# Mutating a minibinder against ribulose-phosphate 3-epimerase

The target is ribulose-phosphate 3-epimerase from Escherichia coli O6:H1.

Target sequence: MKQYLIAPSILSADFARLGEDTAKALAAGADVVHFDVMDNHYVPNLTIGPMVLKSLRNYGITAPIDVHLMVKPVDRIVPDFAAAGASIITFHPEASEHVDRTLQLIKENGCKAGLVFNPATPLSYLDYVMDKLDVILLMSVNPGFGGQSFIPQTLDKLREVRRRIDESGFDIRLEVDGGVKVNNIGEIAAAGADMFVAGSAIFDQPDYKKVIDEMRSELAKVSHE

Starting binder sequence: GSSSSSERYTAAQLLELMERLARDAGSMTIEEIAEVAKNAREKMEDDENRDFLSFMAFEMMRAQGFTGDSPEYREFMALANQ

Structure prediction before any mutation:
């Protein structure tokens, strides 16, 4: 069982060979497929939906698929993603009118459930739902675009969320997305993250195994302090 | 006749169509992409069609450099929904 999970964001993959490119990243040592869903309403961009996820499963992808919903409203599309083969579904609490019901809906559809926090979103959304969470995702950039730099204030937010998870006694992954690279992944892990989303940092590299091995090397320095 | 006479896409056919669009969208006009969307509608369930339309808009925007708040996105959506 791995302490740290690497989750390539397939939004940065080659969509002309999406099944093949996704499988290549997994064969290179990635653990989870990160699947970014944008509706051009909650965020000012549009991406991919259940059809793409279903196509990956039909191609033969068996790894966990971690769906990050950047959509409003949330509940309507949850059963569609579950039926398409999602493993984890996370959503932004500001996009749901009844956060606890949305979490319950995700779990009733057979998926692990999580909440996503934009850089300025208050952690008070965690106050009464920790027992329903499998994942907490902290955005280190504002959602909608790739290529943004990691926001250093996220490190303090990671430390606080890690403290809350440890005190809760629940088994919750602390995931981070935005600007994660070889040169900062160790610092991010030291702050408390244990699941790392990377897009172009992996898919723009000529050698996926080399970059993932470098990320693992940085993570290994942290786990045995 | 009814629109239900057309054979539905299989999952493999949908993946091939998506991959072909990802290759070709940069060289297609908005009208050409919208016509692909309209023809595909006859071979899909409504929820699949909505999802596929979003994917086509995504590929058009990526390949041609438009954003989701652009007049090109609005033009595509208007044509594809005719």
């Amino acid at each position: 069982m791995k302490q740290y999970l690497i989750a390539p964001s397939i939004l940065s993959a080659d969509f002309a060979r999406l099944g093949e490119d996704t499988a290549k990243a997994l064969a290179a040592g990635a653990d989870v497929v990160h699947f970014d869903v944008m509706d051009n309403h909650y965020v000012p961009n549009l991406t991919i939906g259940p059809m793409v996820l279903k196509s990956l499963r039909n191609y033969g992808i068996t790894a966990p698929i971690d769906v990050h919903l950047m959509v409003k409203p949330v509940d309507r599309i949850v059963p569609d993603f579950a039926a398409a083969g999602a493993s984890i579904i996370t959503f932004h609490p500001e996009a749901s009118e009844h956060v606890d019901r949305t979490l319950q809906l995700i779990k009733e559809n057979g998926c692990k459930a999580g909440l996503v926090f934009n850089p300025a979103t208050p952690l008070s959304y965690l106050d009464y739902v920790m027992d329903k969470l499998d994942v907490i995702l902290l955005m280190s950039v504002n959602p909608g675009f790739g290529g943004q730099s990691f926001i250093p204030q996220t490190l303090d937010k990671l430390r606080e969320v890690r403290r809350r998870i440890d005190e809760s006694g629940f088994d919750i992954r602390l995931e981070v997305d935005g600007g994660v690279k070889v040169n900062n992944i160790g610092e991010i892990a030291a702050a408390g993250a244990d699941m790392f989303v990377a897009g172009s940092a992996i898919f723009d590299q000529p050698d996926y195994k080399k970059v993932i091995d470098e990320m693992r090397s940085e993570l290994a320095k942290v786990s045995h302090e | 006749g009814s629109s239900s006479s057309s054979e539905r896409y299989t999952a493999a056919q949908l993946l091939e169509l998506m991959e072909r669009l990802a290759r070709d969208a940069g060289s297609m006009t908005i009208e050409e992409i919208a016509e692909v969307a309209k023809n595909a509608r006859e071979k899909m369930e409504d929820d699949e069609n909505r999802d596929f339309l979003s994917f086509m808009a995504f590929e058009m925007m990526r390949a041609q450099g438009f954003t989701g708040d652009s007049p090109e996105y609005r033009e595509f959506m208007a044509l594809a929904n005719q």

Every structure and binding effect described here is computed, not measured.

## Candidate 1: E48R

In the modelled complex, the E48R variant binds less favorably than the incumbent, which at this point is the starting design. The mutation reverses a charge in binder helix 3. Neither design settles into a reliable position on the target, so no contact explains the loss. Glu48 stays.

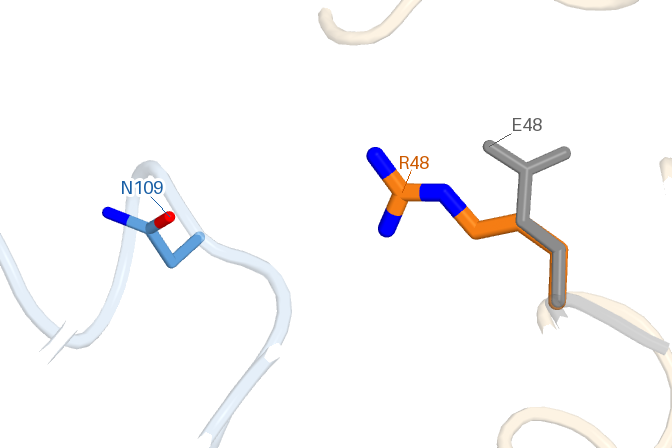
E48R near target Asn109, with the old binder overlaid on the new pose, the old side chain in gray, the new one in orange and the target residue in blue. The close-ups each come from a single predicted structure, whose polar contacts are dashed; the text goes by what most predictions agree on, which may be fewer bonds.

## Candidate 2: E19W

Following E19W, predicted affinity decreases relative to the incumbent. A large aromatic ring replaces a carboxylate in binder helix 1. Tryptophan can bury considerable surface when it has somewhere to sit, but the docking is uncertain with either residue, and the cause of the decline is unknown. Glu19 is kept.

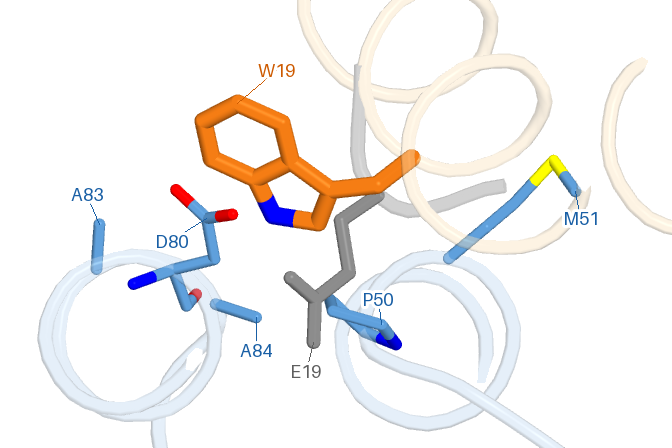
E19W with target Pro50, Met51, Asp80, Ala83 and Ala84, the old binder overlaid on the new pose.

## Candidate 3: D51V

Against the target, D51V is predicted to perform worse than the incumbent. Binder helix 3 trades a short acidic side chain for a branched, nonpolar one that cannot form hydrogen bonds. With no dependable placement before or after, the result cannot be traced to the interface. Asp51 remains.

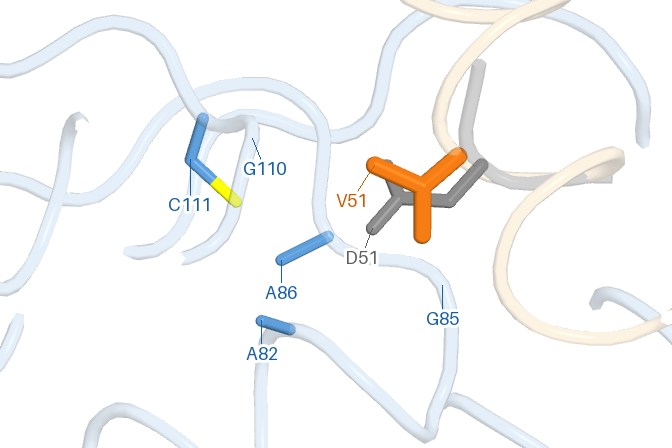
D51V with target Ala82, Gly85, Ala86, Gly110 and Cys111, the old binder overlaid on the new pose.

## Candidate 4: R62E

With R62E, the binder is expected to bind more loosely than the incumbent. This charge reversal in helix 3 runs from positive to negative and removes the hydrogen-bond donors of arginine. Neither complex is defined well enough to show whether those donors matter. The binder keeps Arg62.

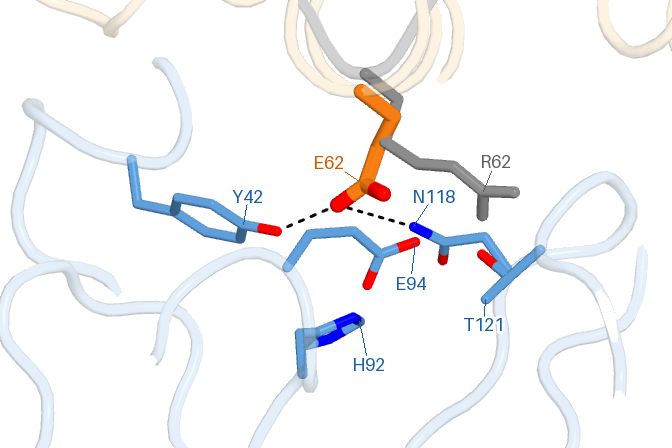
R62E with target Tyr42, His92, Glu94, Asn118 and Thr121, the old binder overlaid on the new pose.

## Candidate 5: S54N and R62K

The variant carrying S54N and R62K is a worse predicted binder than the incumbent. Both mutations lie in helix 3: one exchanges a hydroxyl for an amide, and the other keeps a positive charge on a smaller group. The binding geometry remains unresolved, and the two effects cannot be separated. The pair is dropped.

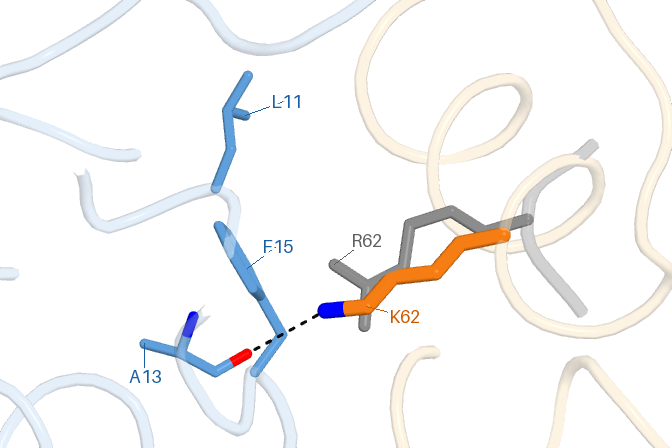
R62K with target Leu11, Ala13 and Phe15.

## Candidate 6: F55L

Judged against the incumbent, the F55L variant's modelled hold on the target is looser. This position in binder helix 3 stays hydrophobic but loses its aromatic ring. There are no trustworthy contacts to compare, and the starting design remains the incumbent.

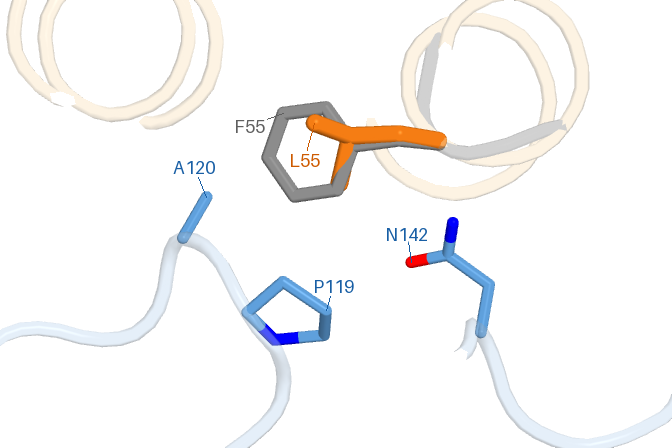
F55L with target Pro119, Ala120 and Asn142, the old binder overlaid on the new pose.

## Candidate 7: M61N

In the computed complex, M61N binds far more favorably than the incumbent. A short polar amide replaces a flexible hydrophobic side chain in helix 3, and the binder now takes up a well-defined position on the target.

Asn61 itself makes no consistent target contact, so direct interactions do not explain the gain. The effect may be indirect, perhaps through how the binder's helices arrange themselves. M61N is carried forward in the new incumbent.

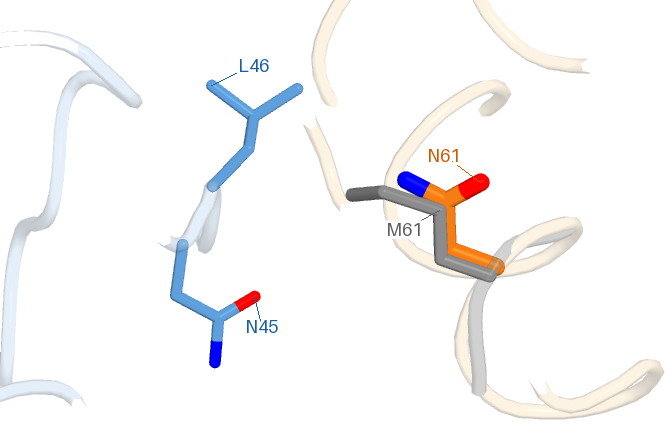
M61N with target Asn45 and Leu46.

## Candidate 8: M18F

Predicted affinity falls sharply after M18F, with the incumbent as reference. In binder helix 1, Met18 rests against Met51 and Val52 of a target helix. With phenylalanine there, the binder has no reliable placement. A plausible reading is that methionine bends to fit this hydrophobic surface, whereas a rigid ring cannot. Met18 stays.

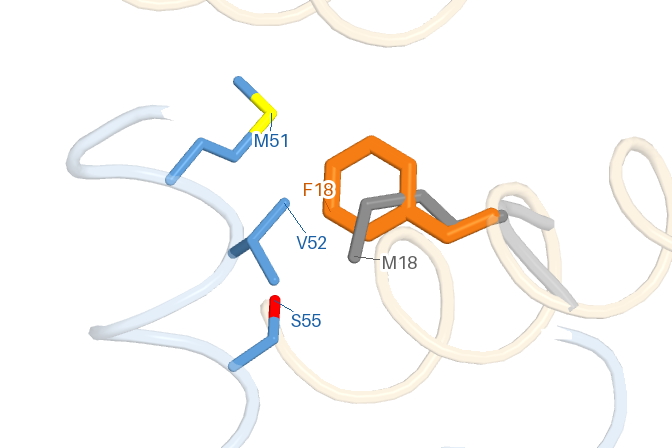
M18F with target Met51, Val52 and Ser55.

## Candidate 9: D51P

D51P is predicted to perform far worse against the target than the incumbent. Binder Asp51, in helix 3, lies against target Gly49 and Met51 and hydrogen-bonds to the backbone of the latter. The proline variant no longer docks convincingly.

Proline cannot supply a side-chain hydrogen bond and may also distort the helix. Valine, unfavorable in the starting design, lacks that bonding ability too, which is consistent with a need for a polar acceptor here. Asp51 is retained.

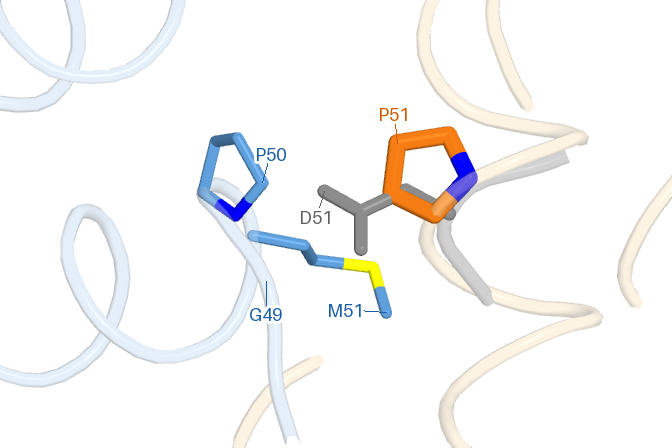
D51P with target Gly49, Pro50 and Met51, the variant overlaid on the earlier design's pose.

## Candidate 10: A22W

With A22W, the binder is expected to bind much more loosely than the incumbent. Ala22 in binder helix 1 fits against the target loop residues Phe15 and Ala16, while the tryptophan variant has no clear binding position. The surfaces probably approach too closely here to admit an indole in place of a methyl group. Ala22 remains.

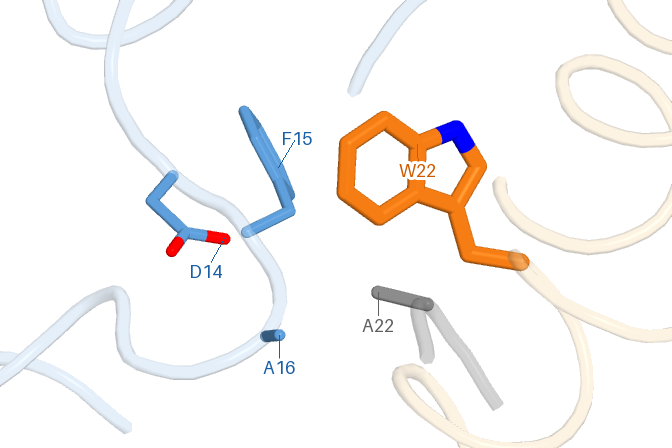
A22W with target Asp14, Phe15 and Ala16.

## Candidate 11: F52Y

The F52Y variant is computed to be a worse binder than the incumbent. Both the old and new rings in binder helix 3 contact target Met51, so the loss is not explained by a change of partner. The added hydroxyl may be costly to remove from water, since it gains no hydrogen bond to the target. Phe52 is kept.

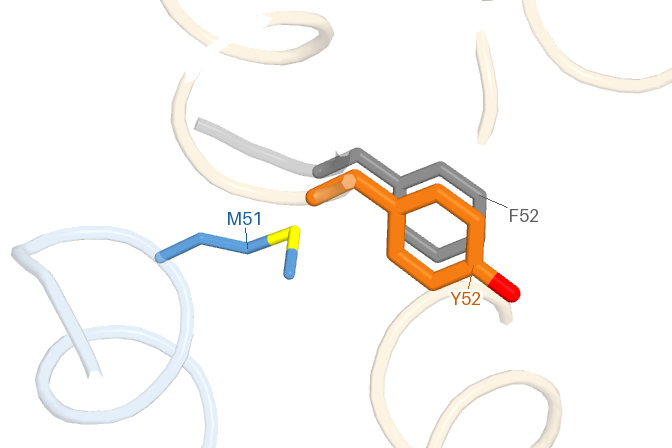
F52Y with target Met51.

## Candidate 12: S54N

Compared with the incumbent, S54N gives a much firmer predicted hold on the target. Ser54 in binder helix 3 only grazes the target loop residues Leu46 and Thr47, whereas Asn54 packs against Leu46. The longer side chain appears to close a gap, outweighing the loss of a hydrogen bond from binder Glu19 to the backbone of target Gly19.

S54N joins M61N in the incumbent. Its earlier, unfavorable appearance came with R62K and without M61N, and either difference could account for the contrast.

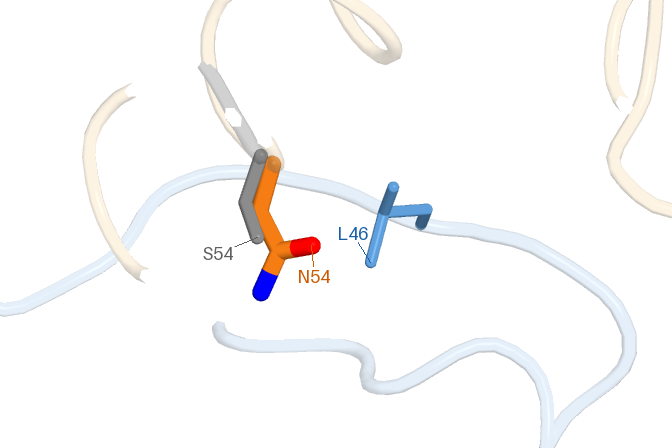
S54N with target Leu46.

## Candidate 13: E59W

In the modelled complex, E59W binds far less favorably than the incumbent. Glu59 in binder helix 3 just brushes target Phe15. Trp59 packs against that ring, and binder Arg62 gains a hydrogen bond to the backbone of target Leu11.

These added contacts do not explain the large loss. The bulky indole may carry a cost in fit that exceeds their value. The mutation is not adopted.

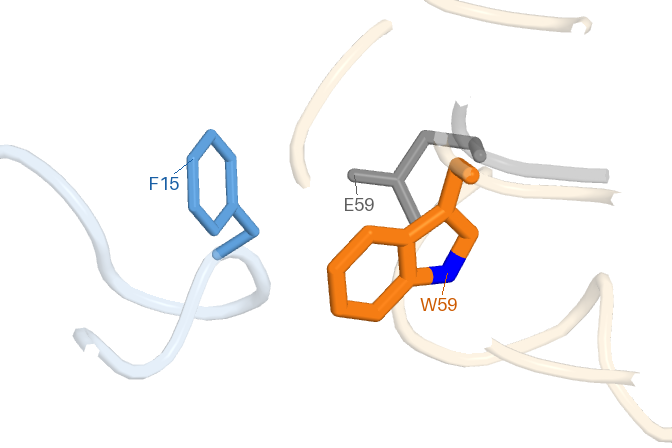
E59W with target Phe15.

## Candidate 14: M44K

Following M44K, computed affinity drops steeply relative to the incumbent. Met44 sits in a binder loop and makes only light contact with target Met51, yet the lysine variant loses its defined placement. So small a contact hardly accounts for this. The new charge may be poorly tolerated beside a hydrophobic patch, or Met44 may support the binder's own fold. Met44 stays.

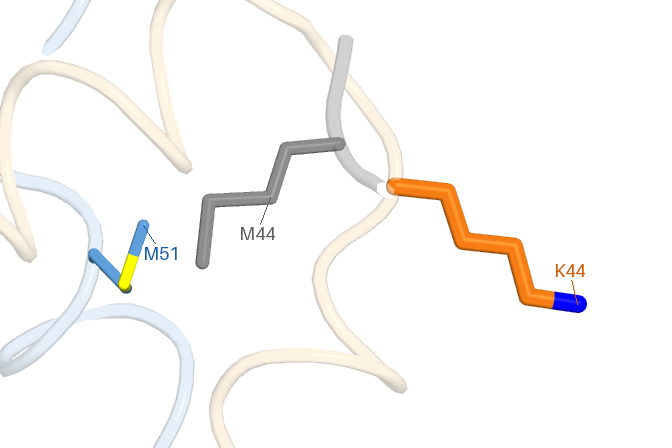
M44K with target Met51, the variant overlaid on the earlier design's pose.

## Candidate 15: F58I

Against the target, F58I is predicted to fare much worse than the incumbent. From binder helix 3, Phe58 reaches target Leu11 and Phe15 as well as Leu46, Thr47 and Ile48, bridging separate stretches of the chain. With Ile58, the docking becomes uncertain.

Isoleucine is also hydrophobic, which suggests that this largely nonpolar site needs the reach and flat shape of the ring. Phe58 is retained.

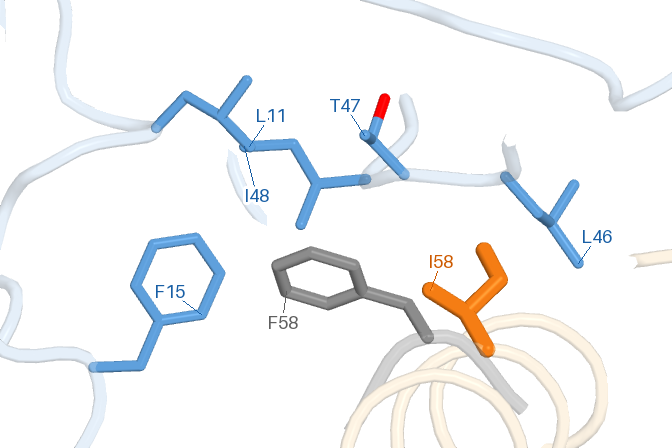
F58I with target Leu11, Phe15, Leu46, Thr47 and Ile48.

## Candidate 16: E59I and G68P

With E59I and G68P together, the binder is expected to bind more tightly than the incumbent. Ile59 in binder helix 3 only skims target Phe15, as glutamate does. In a binder loop, the backbone hydrogen bond from Gly68 to target Asn40 gives way to Pro68 packing against target Asn40 and Leu46. Proline may also stiffen that loop.

Elsewhere, binder Glu19 regains its hydrogen bond to the backbone of target Gly19, and binder Arg62 gains one to the backbone of target Leu11. Binder Arg23 and Tyr73 lose their packing against target Ala16 and Leu46, respectively. Neither mutation is tested alone, so the credit belongs to the pair, and both are carried forward.

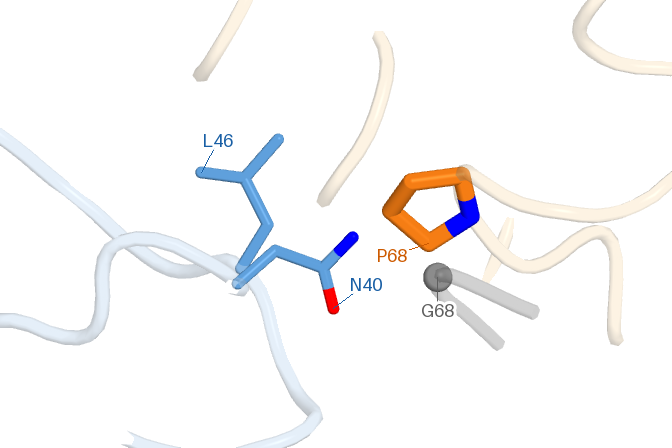
G68P with target Asn40 and Leu46.

## Candidate 17: K43R and A78R

With K43R and A78R, the predicted hold on the target is about as firm as the incumbent's. The first mutation preserves a positive charge in binder helix 2, and the second adds one in helix 4. Neither position touches the target consistently before or after, which fits the neutral result. The incumbent is unchanged.

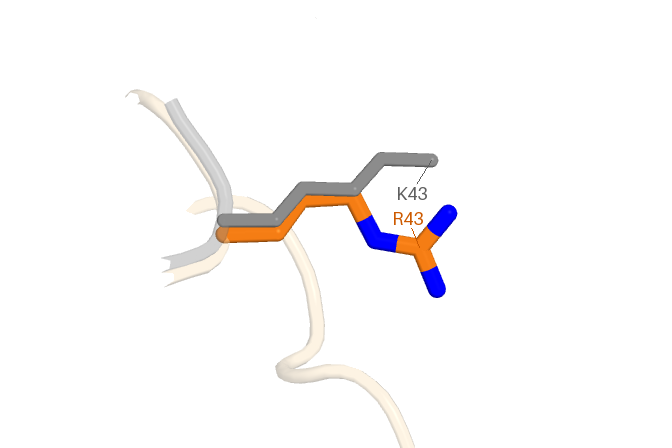
K43R, with no target residue close enough to be drawn.

## The final design: S54N, E59I, M61N and G68P

The best design overall is candidate 16. It has a confidently modelled interface and is predicted to bind far better than the starting design.

Final binder sequence: GSSSSSERYTAAQLLELMERLARDAGSMTIEEIAEVAKNAREKMEDDENRDFLNFMAFIMNRAQGFTPDSPEYREFMALANQ

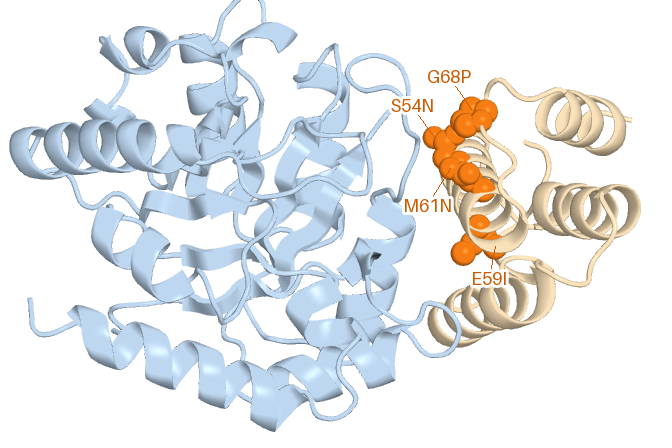
The whole final complex, with the target in pale blue, the binder in pale orange and the side chains that differ from the start as orange spheres.

## What this target wants from a binder

The predictions favor closely fitted hydrophobic side chains on two parts of the target. At the site formed by target Leu11, Phe15, Thr47 and Ile48, binder Phe58 is central, and its aromatic ring is strongly preferred to isoleucine. Around target Met51 and Val52, the binder supplies Leu14, Met18, Met44, Phe52 and Phe55. Here the models prefer flexible methionine to phenylalanine at 18, methionine to charged lysine at 44, and a ring without a hydroxyl at 52. Binder Ala11 and Leu15 extend the contact along the target helix to Ser55, Asn58 and Tyr59.

The favored polar contacts go to the target's backbone. Binder Asp51 bonds to target Met51, binder Glu19 to target Leu18 and Gly19, and binder Arg62 to target Leu11 and Ala13. The predictions support keeping these two acids and the arginine, although the evidence from mutating 19 and 62 comes only from poorly defined complexes.

Beside target Leu46, the models favor asparagine over serine at binder position 54, and proline at 68 when introduced together with Ile59. They also strongly favor Asn61 over methionine in the binder, despite its lack of a steady contact. They argue against proline at binder position 51 and against tryptophan near target Phe15, whether at 22, where a small alanine fits, or at 59, where extra contact comes with much weaker predicted binding. Arginines added together at binder positions 43 and 78, outside the interface, bring no clear predicted benefit.